Mutations in a nanobody designed against a dUTPase

The target is the dUTPase of Liquorilactobacillus: MKVEEKNYLDVKKMLDAARLQRTTGQPSFGQQRDTALFFELNVRLAELLGNFNRKKGIDFMDDFCLSAAAFLKIANEKKWTYLVLLTDKKISILEQKDKSKFIAQDYLILQKMLNKSYFERNAPAFVHAWHIFIKLGLVDFKFSATEIENAFLKKLMEGKKN

The starting binder is a nanobody, numbered sequentially along its chain: EVQLVESGGGLVQPGGSLRLSCAASGFTVEDSSMSWVRQAPGKGLEWIGRIFASGRTLYNPSLKSLVTISRDNSKNTLYLQMNSLRAEDTATYYCAKRRPDYGSASDDPDGYYWGQGTTVTVSS

Here is the predicted structure of the unmutated complex.
């Protein structure tokens, strides 16, 4: 393929931003912290995909970015950071997928993969869920990779003390 | 049941313009990633560009200034606009749709549904 119109996500930068974001009231360590992080991701995905499926709301980018942050906090906590990086080739593959016919089914698949990830400590299932989530952003929500990256970094920077 | 029918080919003068159409049935163009590909006489397949379900387009850099891919979702039709045509653009032009669930090799022709093609001849 001779074509290069650049479309990529700098997930390493996004991981760093998610690591620096403070979260009040969450457990500091242990299994309870893992549970809290997976629960938060569950809540974020249900809100995002539920609202999108019902066409409730005006702009889904903020909620998408909060869900992405919840994913990346888990990756930071579990030390799966290298597994969630996205190459230009991977982004291209995800972007070529068809639009989902039924977003509610995607939510159930995400939950199946995340449950497998949590209960079986299954990193591949987590990565699969992450790829489904990114595909939804690129294809179903129609966000560009650049829009996601910029909005994510801006959103997480709003919580900084600088 | 997926069908792709290209049309709009023919004879055109150098420097001219032409718009090719790809009528699709058995799936929704708006929901799909679709491609334009051409094959000059005696040559291999050359990828022209792709439109993603999101509406974003991606083009072969050597052709980027000469072509535009668009779609009319109400007619379930994909278009290729070609400008400043040259003799070397003489080819059979195909539209293609990736088979869902076919392997990971995105450039494998067997992983796509193809139309019959429409022939464009650029000649003085």
């Amino acid at each position: 393929m001779k074509v290069e119109e650049k479309n990529y996500l700098d997930v390493k930068k996004m991981l760093d931003a998610a690591r620096l974001q403070r979260t009040t009231g969450q457990p500091s360590f242990g299994q309870q912290r893992d549970t809290a992080l997976f629960f938060e991701l569950n809540v974020r995905l249900a809100e995002l995909l539920g609202n999108f499926n019902r066409k409730k709301g005006i702009d889904f980018m903020d909620d998408f970015c909060l869900s992405a942050a919840a994913f990346l906090k888990i990756a930071n906590e579990k030390k799966w950071t290298y597994l969630v990086l996205l190459t230009d080739k991977k982004i291209s593959i995800l972007e070529q997928k068809d639009k989902s016919k039924f977003i509610a089914q995607d939510y159930l698949i995400l939950q199946k993969m995340l449950n497998k990830s949590y209960f079986e400590r299954n990193a591949p299932a987590f990565v699969h869920a992450w790829h489904i989530f990114i595909k939804l952003g690129l294809v179903d929500f129609k966000f560009s990779a650049t829009e996601i990256e910029n909005a994510f970094l801006k959103k997480l920077m709003e919580g900084k003390k600088n | 049941e997926v069908q792709l029918v290209e049309s709009g080919g023919g004879l055109v003068q150098p420097g001219g313009s032409l718009r090719l159409s790809c009528a699709a049935s058995g799936f929704t163009v708006e929901d799909s990633s679709m491609s334009w590909v051409r094959q000059a006489p005696g040559k291999g397949l050359e990828w022209i560009g792709r439109i993603f379900a999101s509406g974003r387009t991606l083009y072969n850099p050597s052709l980027k200034s000469l072509v535009t891919i668009s779609r009319d979702n109400s007619k379930n039709t994909l278009y290729l606009q070609m400008n400043s045509l040259r003799a070397e653009d003489t080819a059979t032009y195909y539209c293609a749709k990736r088979r869902p669930d076919y392997g990971s090799a995105s450039d494998d022709p067997d992983g796509y549904y193809w139309g019959q093609g429409t022939t464009v001849t650029v000649s003085s």

However plausible they seem, all structures and binding effects described here are computed, not measured.

With S33Y, in CDR1, the binder ends up binding worse in the prediction. Serine rests against target Q96, whereas the tyrosine variant cannot be placed reliably, perhaps because the ring needs more room than the site offers. The starting design remains the template, the best design so far, on which each new variant is built.

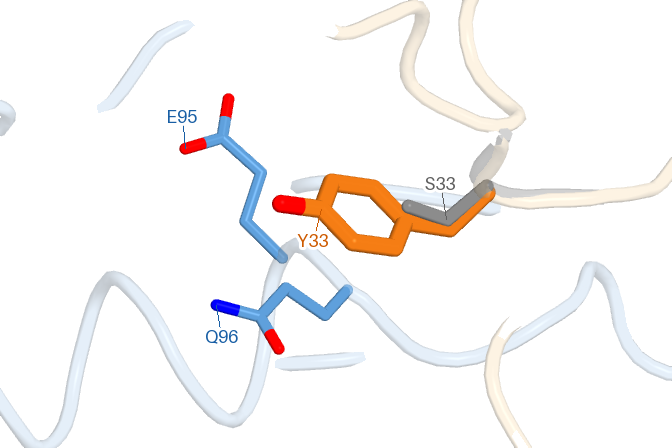
S33Y near target E95 and Q96, with the old side chain gray, the new one orange and target residues blue. Throughout, dashed lines are the polar contacts of just the one model drawn; only those that persist from model to model count as bonds in the text.

With G103D, in CDR3, the binder may well bind more avidly, according to the model. Glycine makes no lasting contact, but aspartate forms a salt bridge with target K90, and binder L58 gains a contact with target E4. Pairing a carboxylate with this helical lysine probably explains the gain, and G103D joins the template.

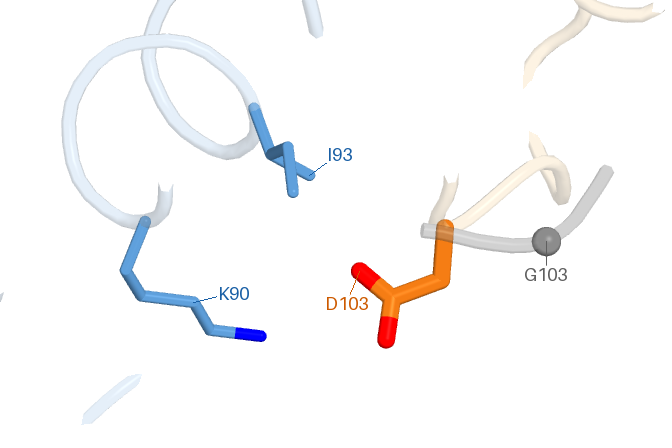
G103D with target K90 and I93, the old binder laid onto the new pose.

With S104V in place in CDR3, the target is predicted to be engaged worse than by the template. Serine and valine both merely graze target I93, so the added hydrophobic surface finds no real partner. Binder R98 also loses its packing against target Q96, which suggests that the branched side chain disturbs the loop.

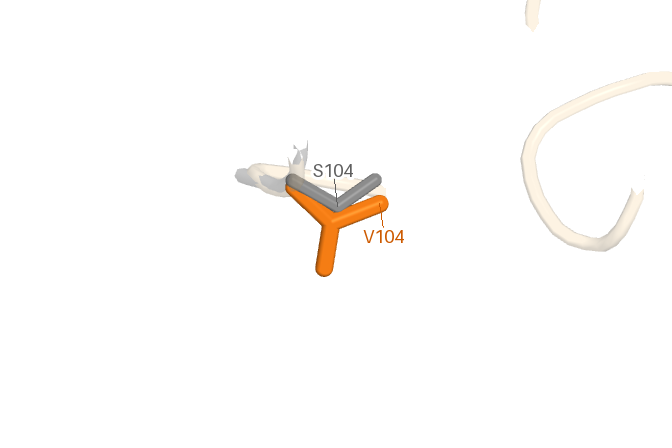
S104V, with no target residue near enough to be drawn.

When D31K is modeled in CDR1, the complex is greatly destabilized. Aspartate lies against target K99, their backbones joined by a hydrogen bond, while the lysine variant has no dependable binding geometry. Repulsion between the two lysines is a possible cause.

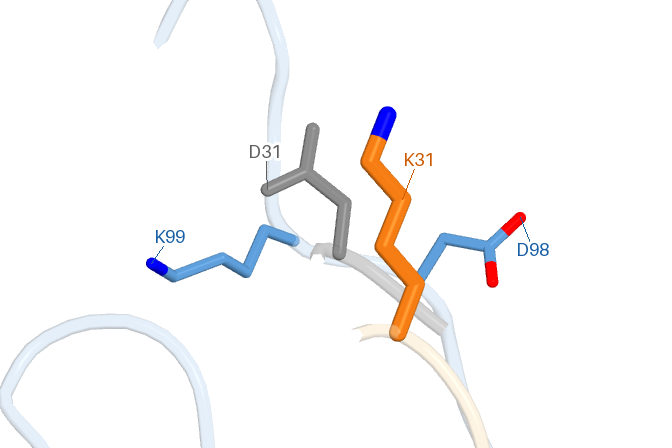
D31K with target D98 and K99.

As for D31I, predicted binding ends up weaker. Isoleucine preserves both the backbone hydrogen bond and the packing with target K99, although binder L58 parts from target E4. The charge of aspartate may therefore help beside K99 even without a salt bridge.

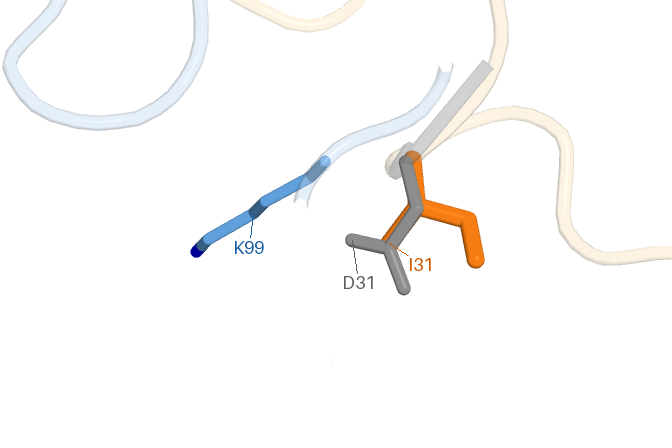
D31I with target K99.

With R98Q, in CDR3, the binder is expected to bind far less avidly. Arginine packs against target Q96, and with glutamine the model settles on no clear arrangement. Glutamine can still form hydrogen bonds, so the missing property may be length or positive charge.

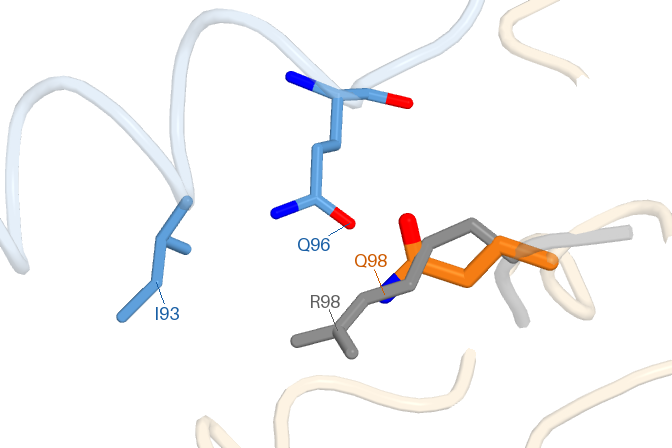
R98Q with target I93 and Q96.

With S33D in CDR1 and F52E in CDR2, computed engagement of the target is far worse than the template's. The serine touches target Q96 and the phenylalanine covers target E95 and Q96, but their replacements leave the binder's position uncertain. Two new acids near E95 could be repelled, though their effects cannot be separated.

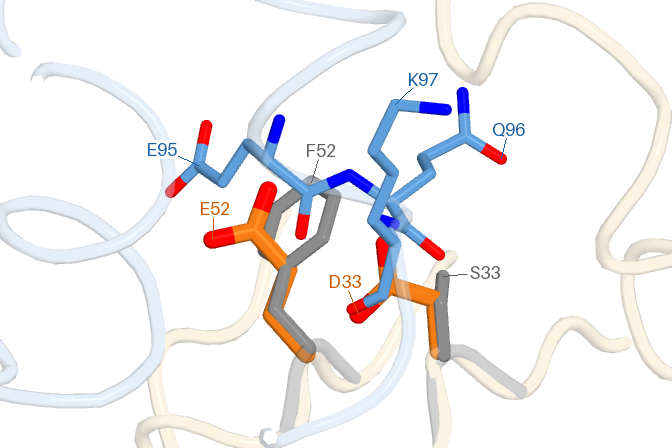
S33D and F52E with target E95, Q96 and K97, the variant laid onto the template's pose.

Modeling S54D, in CDR2, gives a much less stable complex. Serine sits against target K142, and although aspartate might seem a natural partner for that lysine, no trustworthy complex emerges. A carboxylate is costly to strip of water, and a nearby opposite charge may not repay that cost.

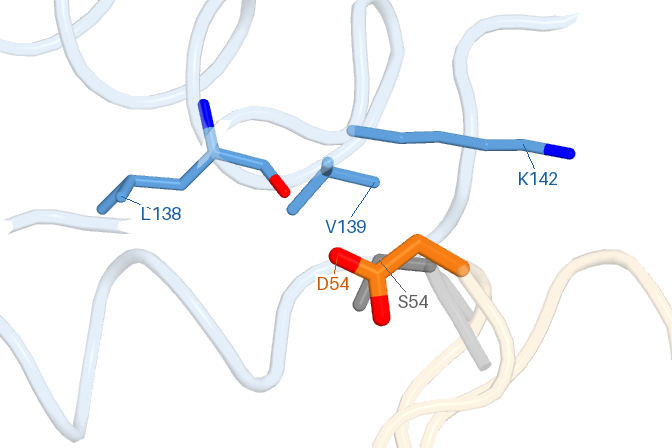
S54D with target L138, V139 and K142, the variant laid onto the template's pose.

With D31Q, in CDR1, the binder ends up with far poorer predicted binding. Its placement is too uncertain to tell whether the backbone bond and packing with target K99 survive. Positive, hydrophobic and neutral polar replacements all fall short of aspartate, which points to a preference for a short acidic side chain.

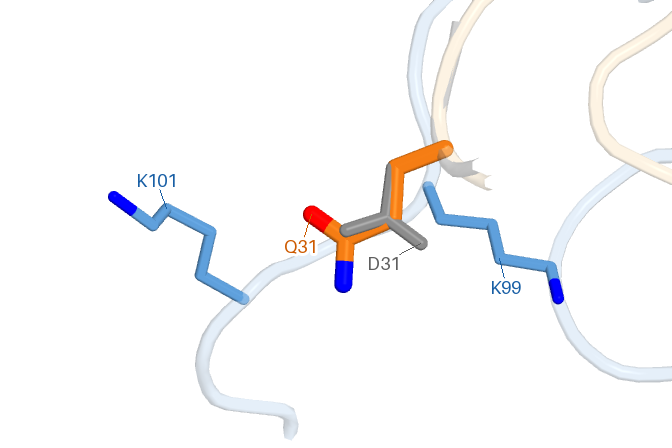
D31Q with target K99 and K101.

With D103L, in CDR3, the model suggests much less avid binding. Leucine cannot form the salt bridge with target K90, and the variant finds no convincing fit. Since leucine roughly resembles aspartate in shape, the earlier gain over glycine probably comes from charge rather than bulk.

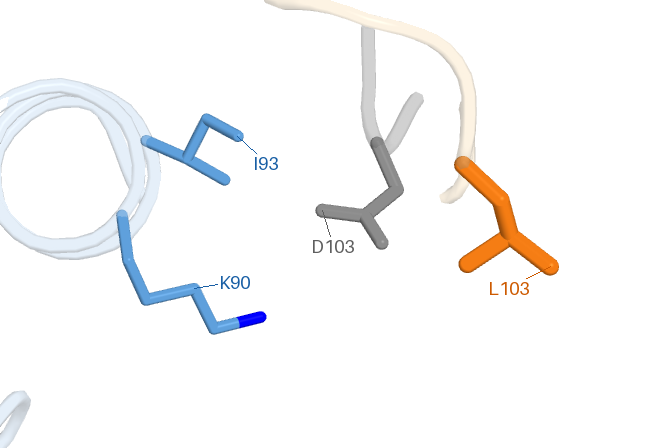
D103L with target K90 and I93, the variant laid onto the template's pose.

With R56F in place in CDR2, the target is predicted to be held far more weakly than by the template. Arginine forms a salt bridge with target E95, whereas the phenylalanine variant has no well-defined position. An uncharged ring is presumably a poor match for this acidic patch.

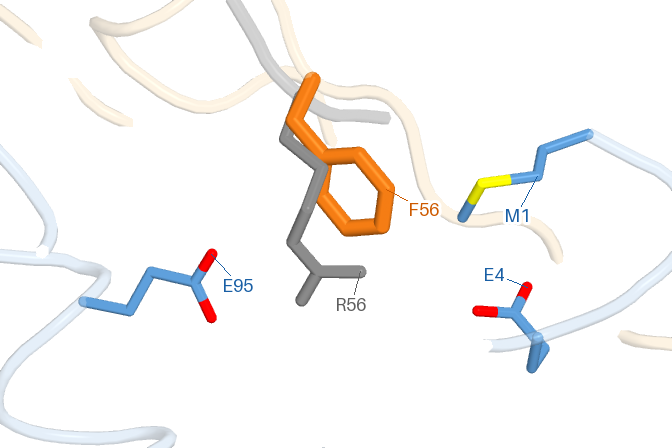
R56F with target M1, E4 and E95, the variant laid onto the template's pose.

When L58R is modeled in CDR2, the complex is stabilized. Leucine only leans on target E4, while arginine packs against target N7 and forms a salt bridge with target E95. Binder R56 also gains hydrogen bonds to the target backbone at L138, K142 and F143. A second long cation appears to suit the acidic surface and may help seat its neighbor. L58R joins G103D in the template.

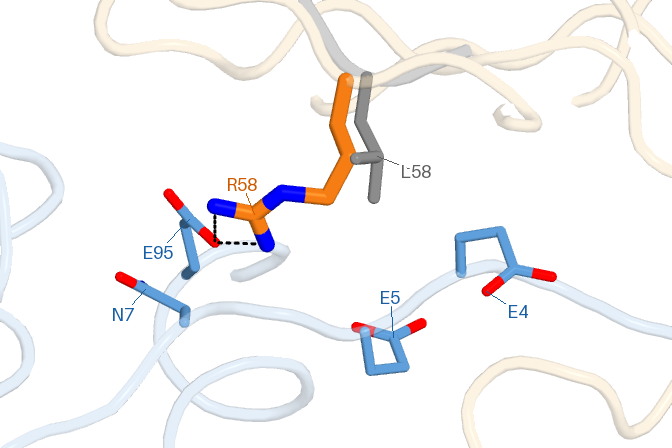
L58R with target E4, E5, N7 and E95.

As for S33Y in CDR1 together with F52L in CDR2, computed binding ends up far worse. Tyrosine retains the contact with target Q96, but leucine touches only target E95, where phenylalanine touches both. Binder R56 trades target E95 for E147 and loses its bonds to the backbone of target L138 and F143, while binder R98 gains a hydrogen bond to Q96. S33Y is suspect because it is unfavorable alone, but the share of F52L is unknown.

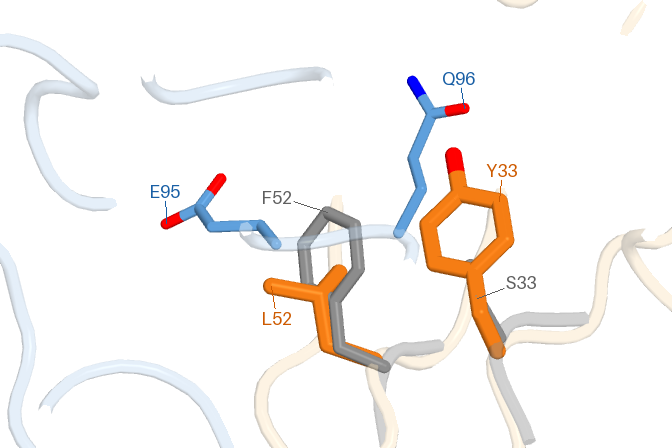
S33Y and F52L with target E95 and Q96.

With S106I, in CDR3, the modeled binder may well bind less avidly. Serine forms hydrogen bonds with target S92 and Q96, and isoleucine simply rests on Q96. These polar residues seem better served by a hydroxyl than by a larger hydrocarbon.

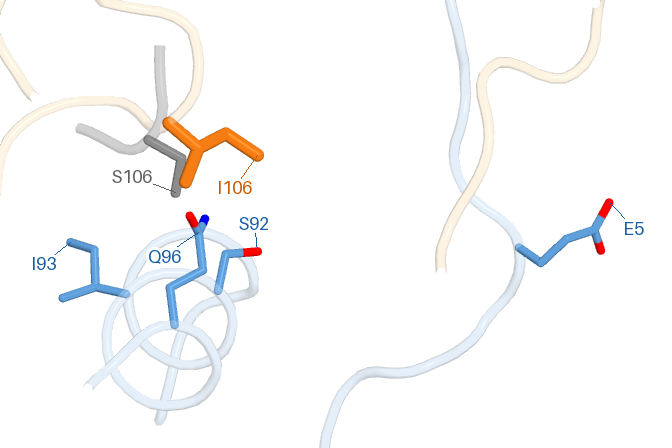
S106I with target E5, S92, I93 and Q96.

With S33Q in place in CDR1, predicted engagement falls far below the template's. Glutamine keeps the packing against target Q96 and even adds a hydrogen bond to it. However, binder S106 loses its bonds to target S92 and Q96, and binder R56 loses its salt bridge with target E95. The longer side chain apparently gains its bond at the expense of the surrounding network.

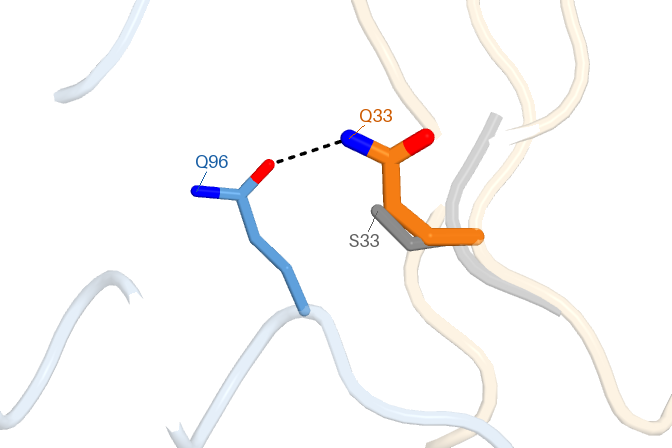
S33Q with target Q96.

When S33Y in CDR1 is modeled with D107I in CDR3, the complex is strongly destabilized. Tyrosine stays against target Q96 and adds a backbone hydrogen bond with target D98, but isoleucine gives up the aspartate's contact with target M1. The binder shifts, bringing its A53 against D98, and its R56 leaves target E95, L138 and F143 for E147. Either mutation could contribute, though the result again fits a need for a small residue at binder position 33.

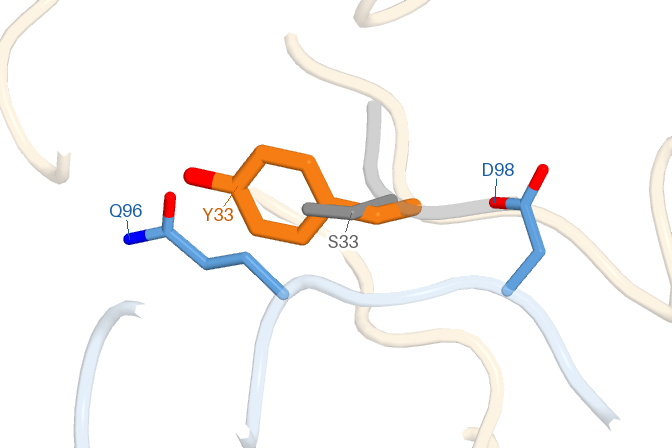
S33Y with target Q96 and D98.

With F52L in CDR2 and P109V in CDR3, the binder ends up binding far better in the prediction. Here leucine keeps the phenylalanine's contacts with both target E95 and Q96, while valine loses the proline's contact with target M1. Binder R50 now packs against M1, and binder R58 gains a hydrogen bond to target N7. Binder R56 again leaves target E95, L138 and F143 for E147, so that switch accompanies both gains and losses. Replacing proline may let CDR3 settle differently, but the contacts do not explain so large a gain, and neither mutation can be credited alone. Both enter the template.

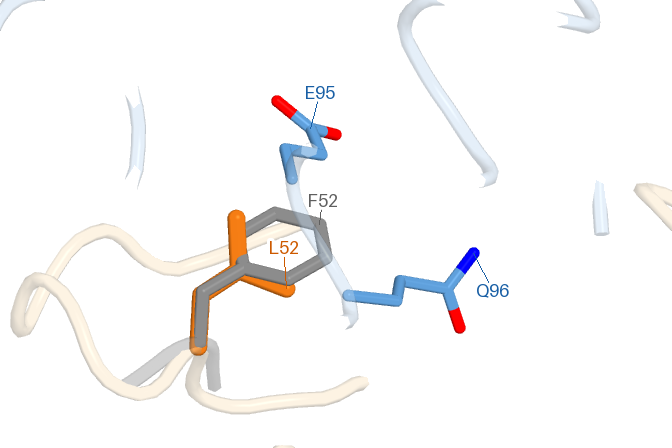
F52L with target E95 and Q96.

With A105G, in CDR3, less avid binding is expected. Alanine packs against target K89, which glycine hardly reaches. Binder Y112 gains a hydrogen bond to target Q96, but binder R98 loses its own, and binder R50 and P61 part from target M1 and K2, respectively. The methyl group probably both supplies contact and restrains the loop, and the template keeps it.

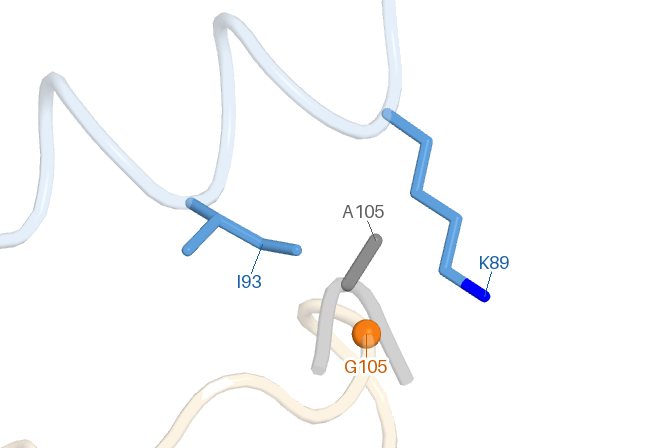
A105G with target K89 and I93.

The best design overall carries F52L, L58R, G103D and P109V, and is predicted to bind far better than the starting nanobody: EVQLVESGGGLVQPGGSLRLSCAASGFTVEDSSMSWVRQAPGKGLEWIGRILASGRTRYNPSLKSLVTISRDNSKNTLYLQMNSLRAEDTATYYCAKRRPDYDSASDDVDGYYWGQGTTVTVSS

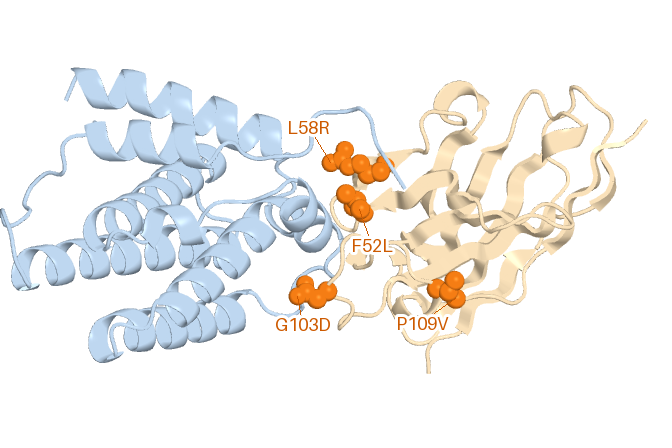
The whole final complex, with the target pale blue, the binder pale orange and the side chains that differ from the start as orange spheres.

The predictions favor a binder that surrounds target E95 and Q96 without crowding them. On the binder, this means a small serine at 33, a hydrophobic side chain at 52 (leucine, when paired with valine at 109), and arginines at 50 and 98 that form hydrogen bonds with Q96. Long cations suit CDR2, where R58 pairs with target E95 and R56 with target E147, while in CDR3 binder K97 pairs with target D98. Binder W47, R50, N60, P61 and D107 hold the target's N-terminal M1 and K2.

Aspartate is favored at binder position 31, beside target K99, and at 103, although its salt bridge with target K90 is not among the final model's steady contacts. Small residues are favored at binder positions 54 and 104 to 106, provided that 105 keeps its methyl group. The predictions disfavor enlarging binder S33, placing an acid at 54 or at 33 and 52 together, putting branched hydrophobes at 104 or 106, and removing the charges at 31, 56, 98 or 103.